The site on sporulation protein YqfC, from Eubacteriales, poses a mixed chemical problem. Its strands and loops offer greasy side chains, charged groups and backbone hydrogen-bonding partners close together, all of which an 89-residue minibinder has to accommodate. Every structure and binding outcome here is computed, not measured.

Target sequence: MFDVKISDILKRAGEDFCPSKVSLAGNRVALVEGQKGILSFSDVSVKFKMPDGTLEVSGEKLVIEEISKTAAIVSGKISGVFYER

Starting binder, the first working design: MIPRYRVTLSSPDETHSAEFTLDDDTVILRNNDGNALVYAMAYPDYAQVVLRDPKTGKVVFASLAEGSYEEVTRVINGVEYTARVERLN

A model of the two together, with the target as the first chain:
């Protein structure tokens, strides 16, 4: 549940709030939401186009388990998640 | 005007295609054995095409078609597949 301060920050970020979101299950699975497409991928790096930049999931033995229009699931040994503007 | 696309999966032995727009969810093209190989989806300014090896689950190609088309050829399980996405309008 967001408090009032958090909701005000989200509104100021954009008139139509469109959050990018990465959810991790340990270091083995990343759910990437709000992506606008896969820019590149390899066993060690998956990069997604995002509304305001590029999101990179880095690690080892990475696999894109699922891909849909708005979400992707990346599995493997995840070492980092990086957002580049 | 709403962008309209066609995605095609082809090999020497088979060809499959489907049309899609921003109103569609993910399009999946399967070979004759029922294996899902190509995934396509439309965004406002481009289309995503993804070619995936169904045996390993690995994506072997992913590209954003910002121009009139994108096309890739890869060997998957000994078969040469081509995935193509093209803008129709």
């Amino acid at each position: 549940m967001f408090d009032v301060k958090i909701s005000d920050i989200l509104k100021r970020a954009g008139e139509d709030f469109c959050p990018s979101k990465v959810s991790l299950a340990g270091n083995r699975v990343a759910l990437v939401e709000g992506q606008k497409g896969i820019l590149s991928f390899s066993d060690v790096s998956v990069k997604f186009k995002m509304p305001d930049g590029t999101l990179e999931v880095s690690g080892e033995k990475l696999v894109i388990e699922e891909i849909s229009k708005t979400a992707a699931i990346v599995s493997g040994k995840i070492s980092g998640v990086f957002y580049e503007r | 005007m709403i962008p309209r696309y066609r995605v095609t999966l082809s090999s020497p032995d088979e060809t499959h295609s489907a049309e899609f727009t921003l109103d569609d969810d993910t399009v999946i093209l399967r070979n004759n054995d029922g294996n899902a190989l190509v995934y396509a989806m439309a965004y406002p300014d481009y289309a995503q095409v993804v070619l995936r090896d169904p045996k390993t689950g690995k994506v072997v190609f992913a590209s954003l078609a910002e121009g009139s088309y994108e096309e890739v050829t890869r060997v998957i399980n000994g078969v040469e597949y081509t995935a193509r996405v093209e803008r129709l309008n």

## Design 1: Y46R+L64G

Binder Tyr46 hydrogen-bonds to the target's Lys36 backbone and lies against Lys36 and Lys49; binder Leu64 rests on target Gly37. Is Y46R+L64G predicted to improve binding, or is it a liability?

Neither; it's about neutral, and the working design stays. Arg46 only grazes the target and Gly64 has no stable contact, suggesting that the old contacts are dispensable here.

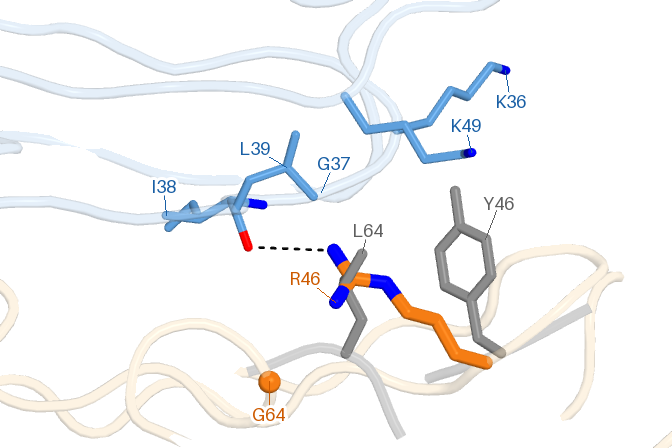
Y46R+L64G near target Lys36, Gly37 and Lys49, with old side chains gray, new ones orange and target residues blue. The close-ups each come from a single predicted structure, whose polar contacts are dashed; the text counts only contacts that most of the models share.

## Design 2: M41K+Y43W+V59E

Binder Met41 covers target Ile67, Ser68 and Lys69. Binder Tyr43 meets target Lys36, Gly37 and Lys69, hydrogen-bonding to the last one's backbone, while binder Val59 sits on target Phe41 and Ile64. Would you call M41K+Y43W+V59E a predicted gain or loss?

Seemingly a large loss, with no reliable docking. Two greasy contact residues become charged, a plausible cause, though no swap is isolated.

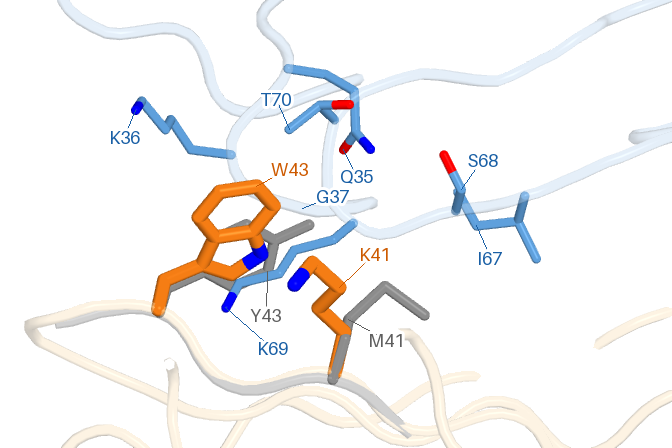
Y43W and M41K overlaid on the earlier pose, near target Lys36, Ile67 and Lys69.

## Design 3: D25N+Y43Q+V59L

Binder Asp25 has no lasting contact, Tyr43 spans target Lys36, Gly37 and Lys69, and binder Val59 meets target Phe41 and Ile64. What is the expected impact of D25N+Y43Q+V59L on binding strength?

Predicted strength falls sharply, and the binder's placement becomes uncertain. Glutamine lacks the ring's broad face, and leucine, though still greasy, may fit differently from valine.

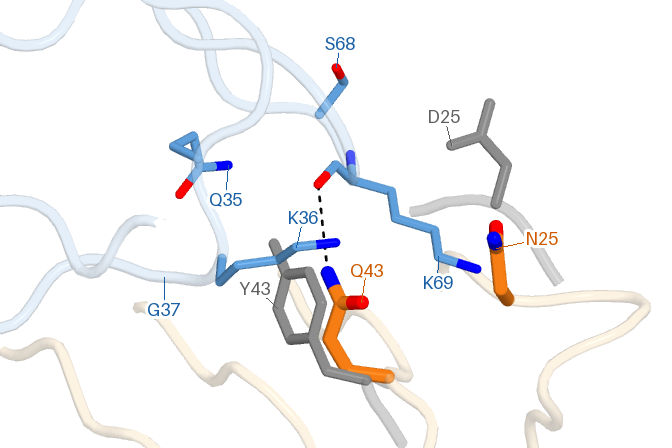
Y43Q and D25N near target Lys36, Gly37 and Lys69.

## Design 4: Y43N+F61R

Binder Tyr43 lies across the target's Lys36 and Lys69 loops, while binder Phe61 just brushes target Phe41. Does Y43N+F61R make the modelled binder less effective?

Yes, far less, and no convincing complex forms. Losing the ring at 43 may again matter, although a new charge beside target Phe41 could also hurt.

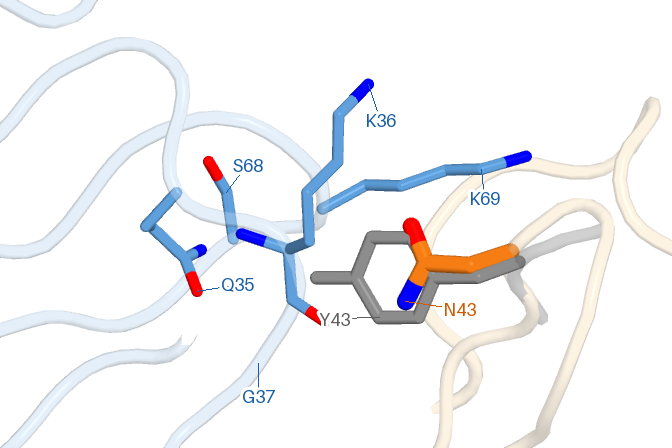
Y43N overlaid on the earlier pose, near target Lys36, Gly37 and Lys69.

## Design 5: Q48E+E66D

Binder Gln48 touches target Gly37 and Ile38, hydrogen-bonding to the Ile38 backbone; binder Glu66 forms a salt bridge with target Lys49. Does Q48E+E66D help or hinder predicted binding?

Neither, so the working design stands. Glu48 keeps the hydrogen bond and the Gly37 contact. The shorter Asp66 loses the salt bridge, which apparently contributes little.

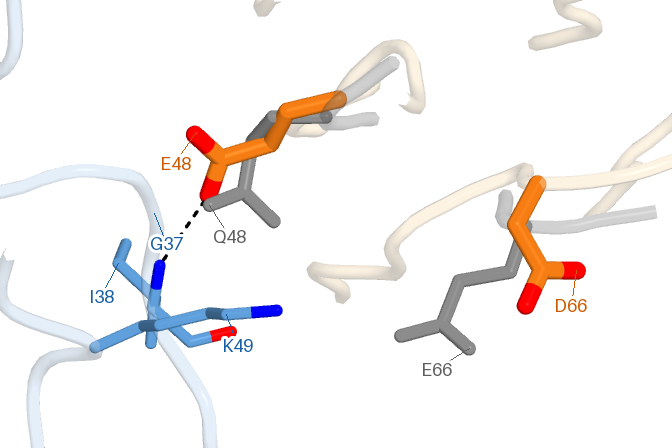
Q48E+E66D near target Gly37, Ile38 and Lys49.

## Design 6: Y39E+E66L

Binder Tyr39 leans on target Ile67, and binder Glu66 pairs with target Lys49. In your view, is Y39E+E66L a computed gain or loss?

Seemingly a wash, and neither swap is kept. Glu39 hardly reaches Ile67, and Leu66 gives up the salt bridge. Both contacts look expendable, though a new hydrogen bond from binder Tyr43 to target Gln35 may compensate.

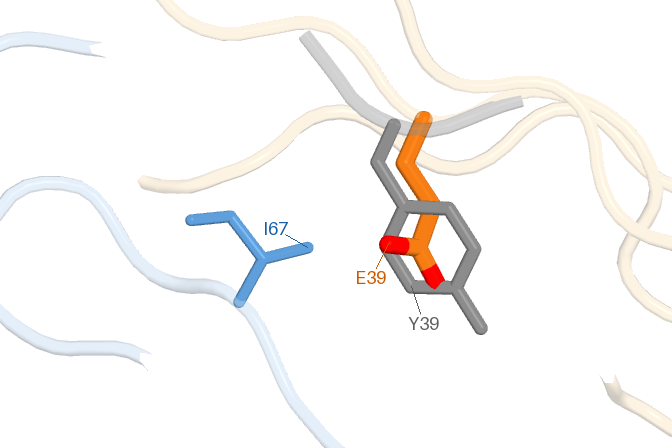
Y39E beside target Ile67.

## Design 7: L22Y+V59Y+F61W

Binder Leu22 hydrogen-bonds through its backbone to target Lys69. Binder Val59 contacts target Phe41 and Ile64, and binder Phe61 skims that phenylalanine. How does L22Y+V59Y+F61W affect predicted binding strength?

It drops steeply, leaving no dependable pose. All three side chains grow, so crowding is plausible. Charged, reshaped and enlarged replacements for Val59 have now all accompanied large losses, hinting at a close fit.

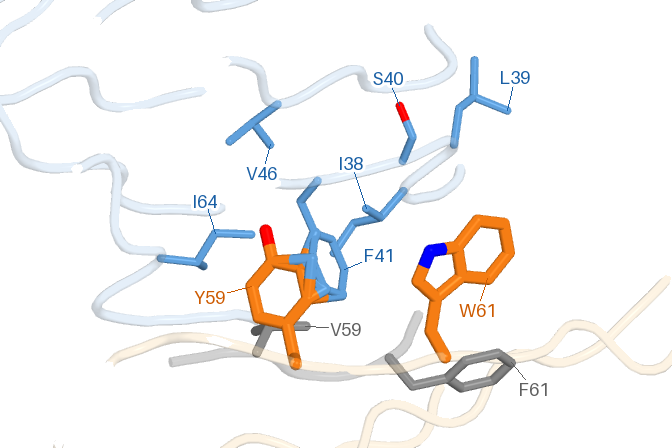
V59Y and F61W near target Ile38, Phe41 and Ile64.

## Design 8: D13E+D25Y+Y46K

Binder Asp13 and Asp25 make no steady contact; Tyr46 hydrogen-bonds to the target's Lys36 backbone and touches Lys36 and Lys49. Is the binder expected to be less effective with D13E+D25Y+Y46K?

No, more effective, and this becomes the working design. Glu13 and Tyr25 show no firm contact here. Lys46 keeps the hydrogen bond but brings like charge near target Lys49, which gains a salt bridge to binder Asp45.

Binder Val50 now meets target Ile38, and binder Arg52 bonds to the target's Ile64 backbone, while binder Ala62 and Leu64 lose contacts. The benefit may come from this resettling.

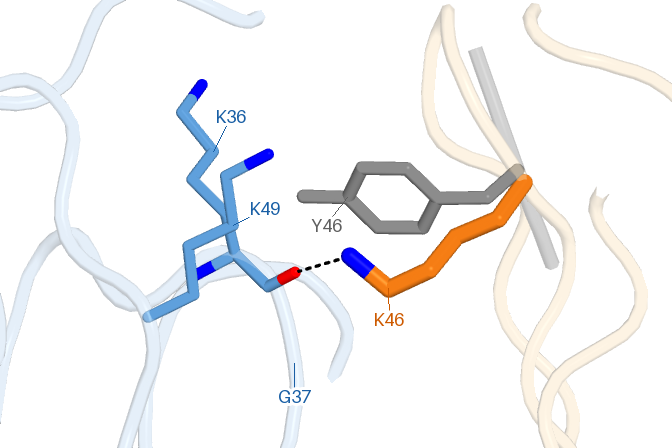
Y46K near target Lys36, Gly37 and Lys49.

## Design 9: V60T+V72A

Neither Val60 nor Val72 of the binder consistently touches the target. Does V60T+V72A improve predicted binding, or is it a liability?

It improves it, and both swaps join the working design. The new residues also stay clear of the target. Binder Arg52 gains packing against target Ile64, but the contacts do not really explain the improvement.

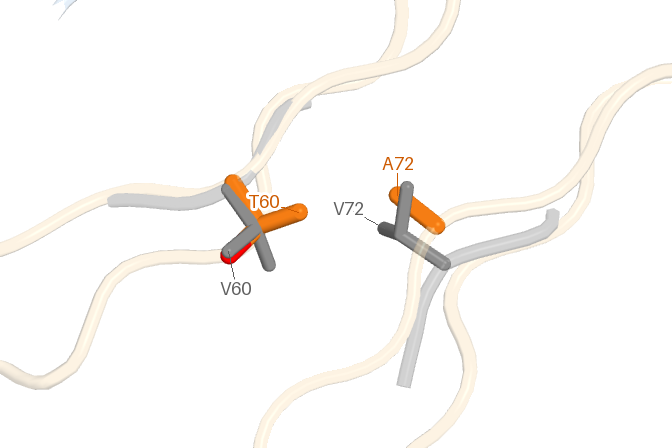
V60T+V72A, with no target residue close enough to draw.

## Design 10: Y25D+Y43W

In the current working design, binder Tyr25 lies along target Ser68, Lys69 and Thr70, hydrogen-bonding to the serine and threonine. Binder Tyr43 touches target Lys36 and Lys69 and bonds to the latter's backbone. Would you expect Y25D+Y43W to be a gain or a loss?

Seemingly a gain in the model, and both swaps carry forward. The restored Asp25 lets go of the target. Trp43 loses the hydrogen bond but covers target Lys36, Gly37 and Lys69, and binder Met41 regains target Ile67.

A broad ring plausibly suits the lysines' hydrocarbon stems and the flat surface at glycine. Design 2's loss therefore more likely reflects its other swaps.

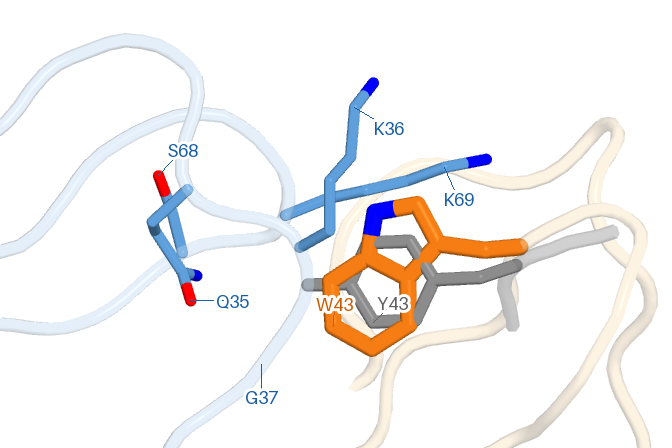
Y43W near target Lys36, Gly37 and Lys69.

## Design 11: R52I+G57H+K58V

Binder Arg52 hydrogen-bonds to the backbone of target Ile64 and Glu65, and binder Gly57 pairs backbone to backbone with that Ile64. Binder Lys58 rests on target Phe41 and forms a salt bridge with target Asp43. What does R52I+G57H+K58V do to computed binding strength?

It decreases greatly. His57 retains the backbone bond and adds packing on target Val63 and Glu65, but Ile52 and Val58 scarcely reach the target. Their short, nonpolar side chains cannot replace the lost polar links, a likely cost.

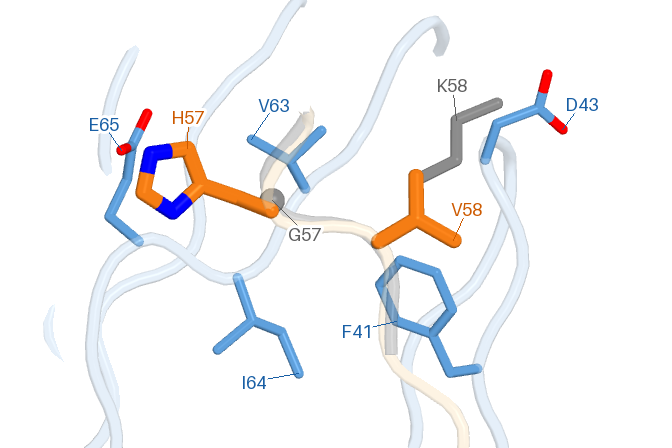
G57H and K58V near target Phe41, Asp43, Val63 and Ile64.

## Design 12: Y39V+Q48Y+T56G

Binder Tyr39 contacts target Ile67, binder Gln48 bonds to the target's Ile38 backbone, and binder Thr56 grazes target Val63. Does Y39V+Q48Y+T56G leave the binder less effective in the prediction?

Yes, much less, with no trustworthy placement. Since position 39 tolerated glutamate, suspicion falls more on the bulky Tyr48, or on Gly56 loosening its loop.

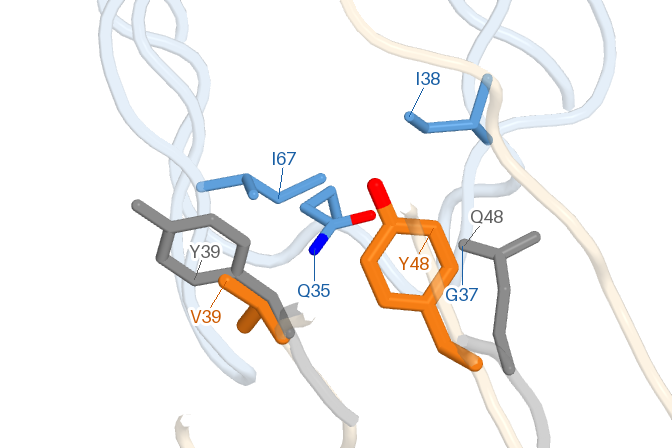
Q48Y and Y39V overlaid on the earlier pose, near target Gly37, Ile38 and Ile67.

## Design 13: D24S+K46L+Q48M

Binder Asp24 bonds through its backbone to target Lys69. Binder Lys46 and Gln48 bond to the backbone of target Lys36 and Ile38, respectively. Is D24S+K46L+Q48M a predicted improvement or a liability?

It's a serious liability. All three hydrogen bonds vanish, although Met48 still lies against target Gly37 and Ile38. Design 1 tolerated losing the bond at 46, so the other two, or the combined loss, probably matter more.

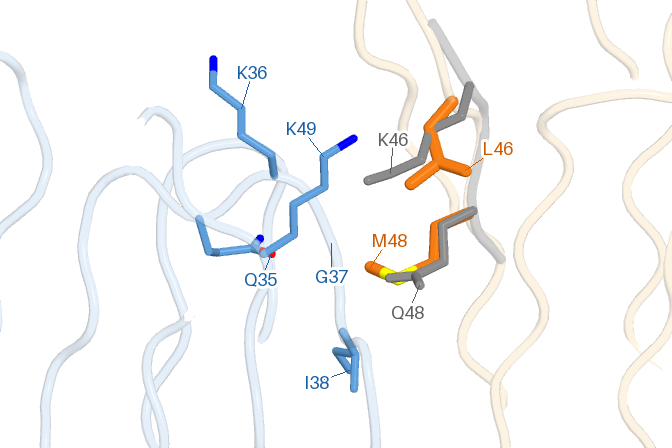
Q48M and K46L near target Lys36, Gly37 and Ile38.

## Design 14: L22I+M41W

Binder Leu22 offers its backbone to target Lys69, and binder Met41 covers target Ile67 through Lys69. Do you read L22I+M41W as a modelled gain or loss?

Seemingly a loss. Both new residues preserve those contacts, but binder Lys46 and Val50 lose their holds on target Lys36 and Ile38. The rigid tryptophan may nudge the binder out of position.

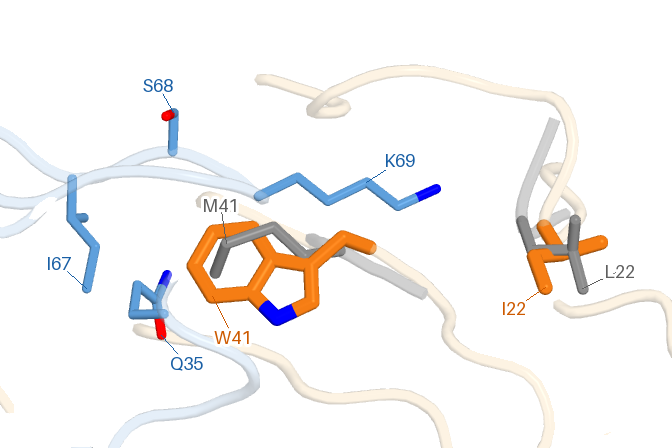
M41W and L22I near target Ile67, Ser68 and Lys69.

## Design 15: W43Q+K58R

Binder Trp43 spans target Lys36, Gly37 and Lys69; binder Lys58 meets target Phe41 and Asp43. What impact is W43Q+K58R predicted to have on binding strength?

It decreases sharply. Arg58 keeps the packing and salt bridge and adds a hydrogen bond to the target's Leu62 backbone. Binder Gln43 touches only target Lys36, making the missing ring the likelier cause.

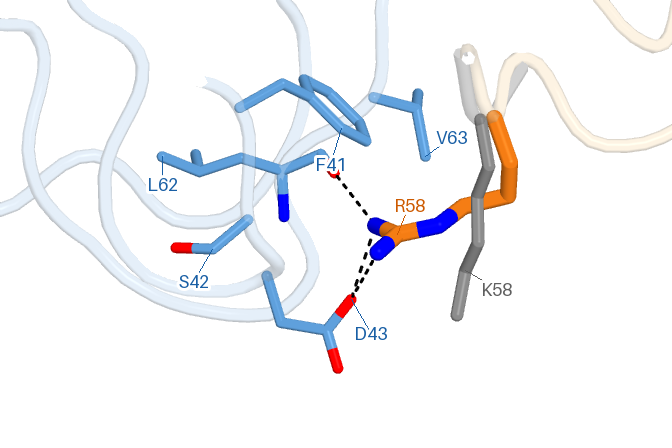
K58R near target Phe41, Asp43 and Leu62.

## Design 16: D24E+W43D

The backbone of binder Asp24 bonds to target Lys69, which binder Trp43 covers along with target Lys36 and Gly37. Is D24E+W43D expected to render the binder less effective?

Yes, far less, and no clear binding arrangement emerges. An acid might seem to suit two lysines, but surface coverage appears to matter more. Glu24 may share the blame.

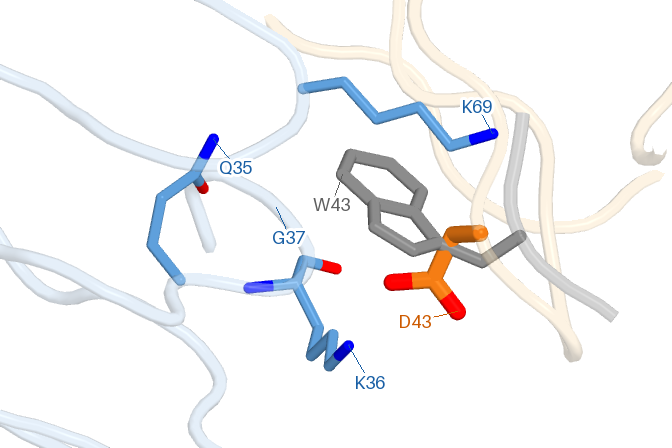
W43D overlaid on the earlier pose, near target Lys36, Gly37 and Lys69.

## Design 17: T26S+Y39W

Binder Thr26 touches target Ser68 and hydrogen-bonds to the Lys69 backbone; binder Tyr39 rests on target Ile67. Does T26S+Y39W help or harm predicted binding?

It harms it. Trp39 still meets Ile67, but Ser26 loses its hydrogen bond, as does binder Arg52 with target Glu65. New bonds from binder Asp25 to target Lys69 and Thr70 apparently fail to compensate.

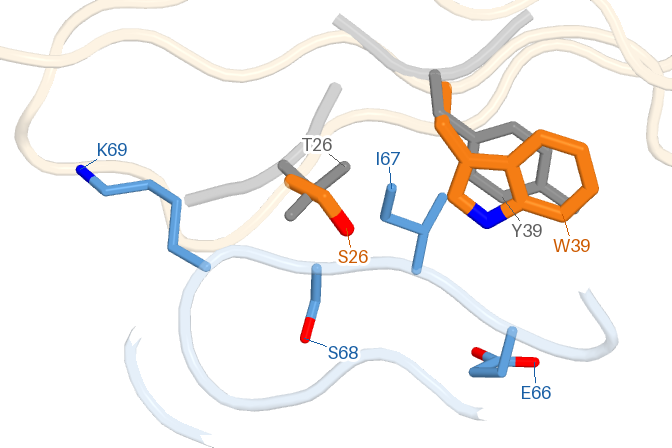
T26S+Y39W near target Ile67, Ser68 and Lys69.

## What the target asks of a binder

Design 10 is the best overall, carrying D13E, Y43W, Y46K, V60T and V72A. It is predicted to bind far better than the start, with a confidently modelled interface.

Its sequence: MIPRYRVTLSSPEETHSAEFTLDDDTVILRNNDGNALVYAMAWPDKAQVVLRDPKTGKVTFASLAEGSYEEATRVINGVEYTARVERLN

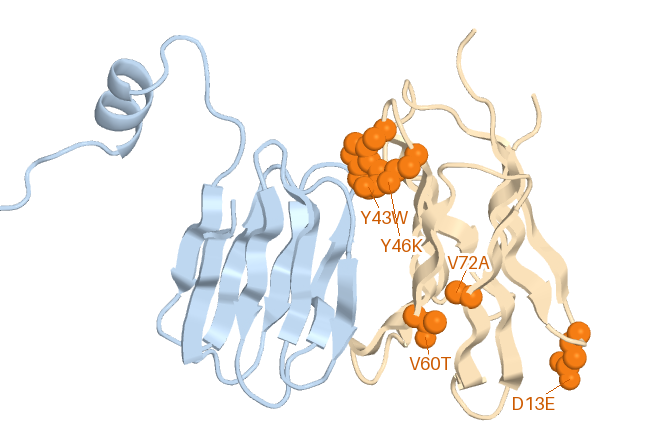
The final complex, with the target pale blue, the binder pale orange and changed side chains as orange spheres.

The predictions favor a broad aromatic at binder position 43, across target Lys36, Gly37 and Lys69. They also favor a compact valine at 59 against target Phe41 and Ile64, and a flexible methionine at 41 along target Ile67 to Lys69. Binder Val50 and Phe61 add nonpolar cover around target Ile38.

The favored polar links are binder Gln48 (or glutamate) to the target's Ile38 backbone, binder Arg52 to the target's Ile64 and Glu65 backbone, and a long positive residue at binder 58 facing target Asp43. Binder residues 22, 24, 26 and 42 surround target Lys69 with hydrogen bonds. Position 46 accepts tyrosine, lysine or arginine, and the starting salt bridge from 66 looks optional.

Because swaps always came in groups, these assignments remain inferences. The predictions argue against smaller polar residues at 43, charge or extra bulk at 41 and 59, and trading the hydrogen-bonding side chains at 48 and 52 for greasy ones.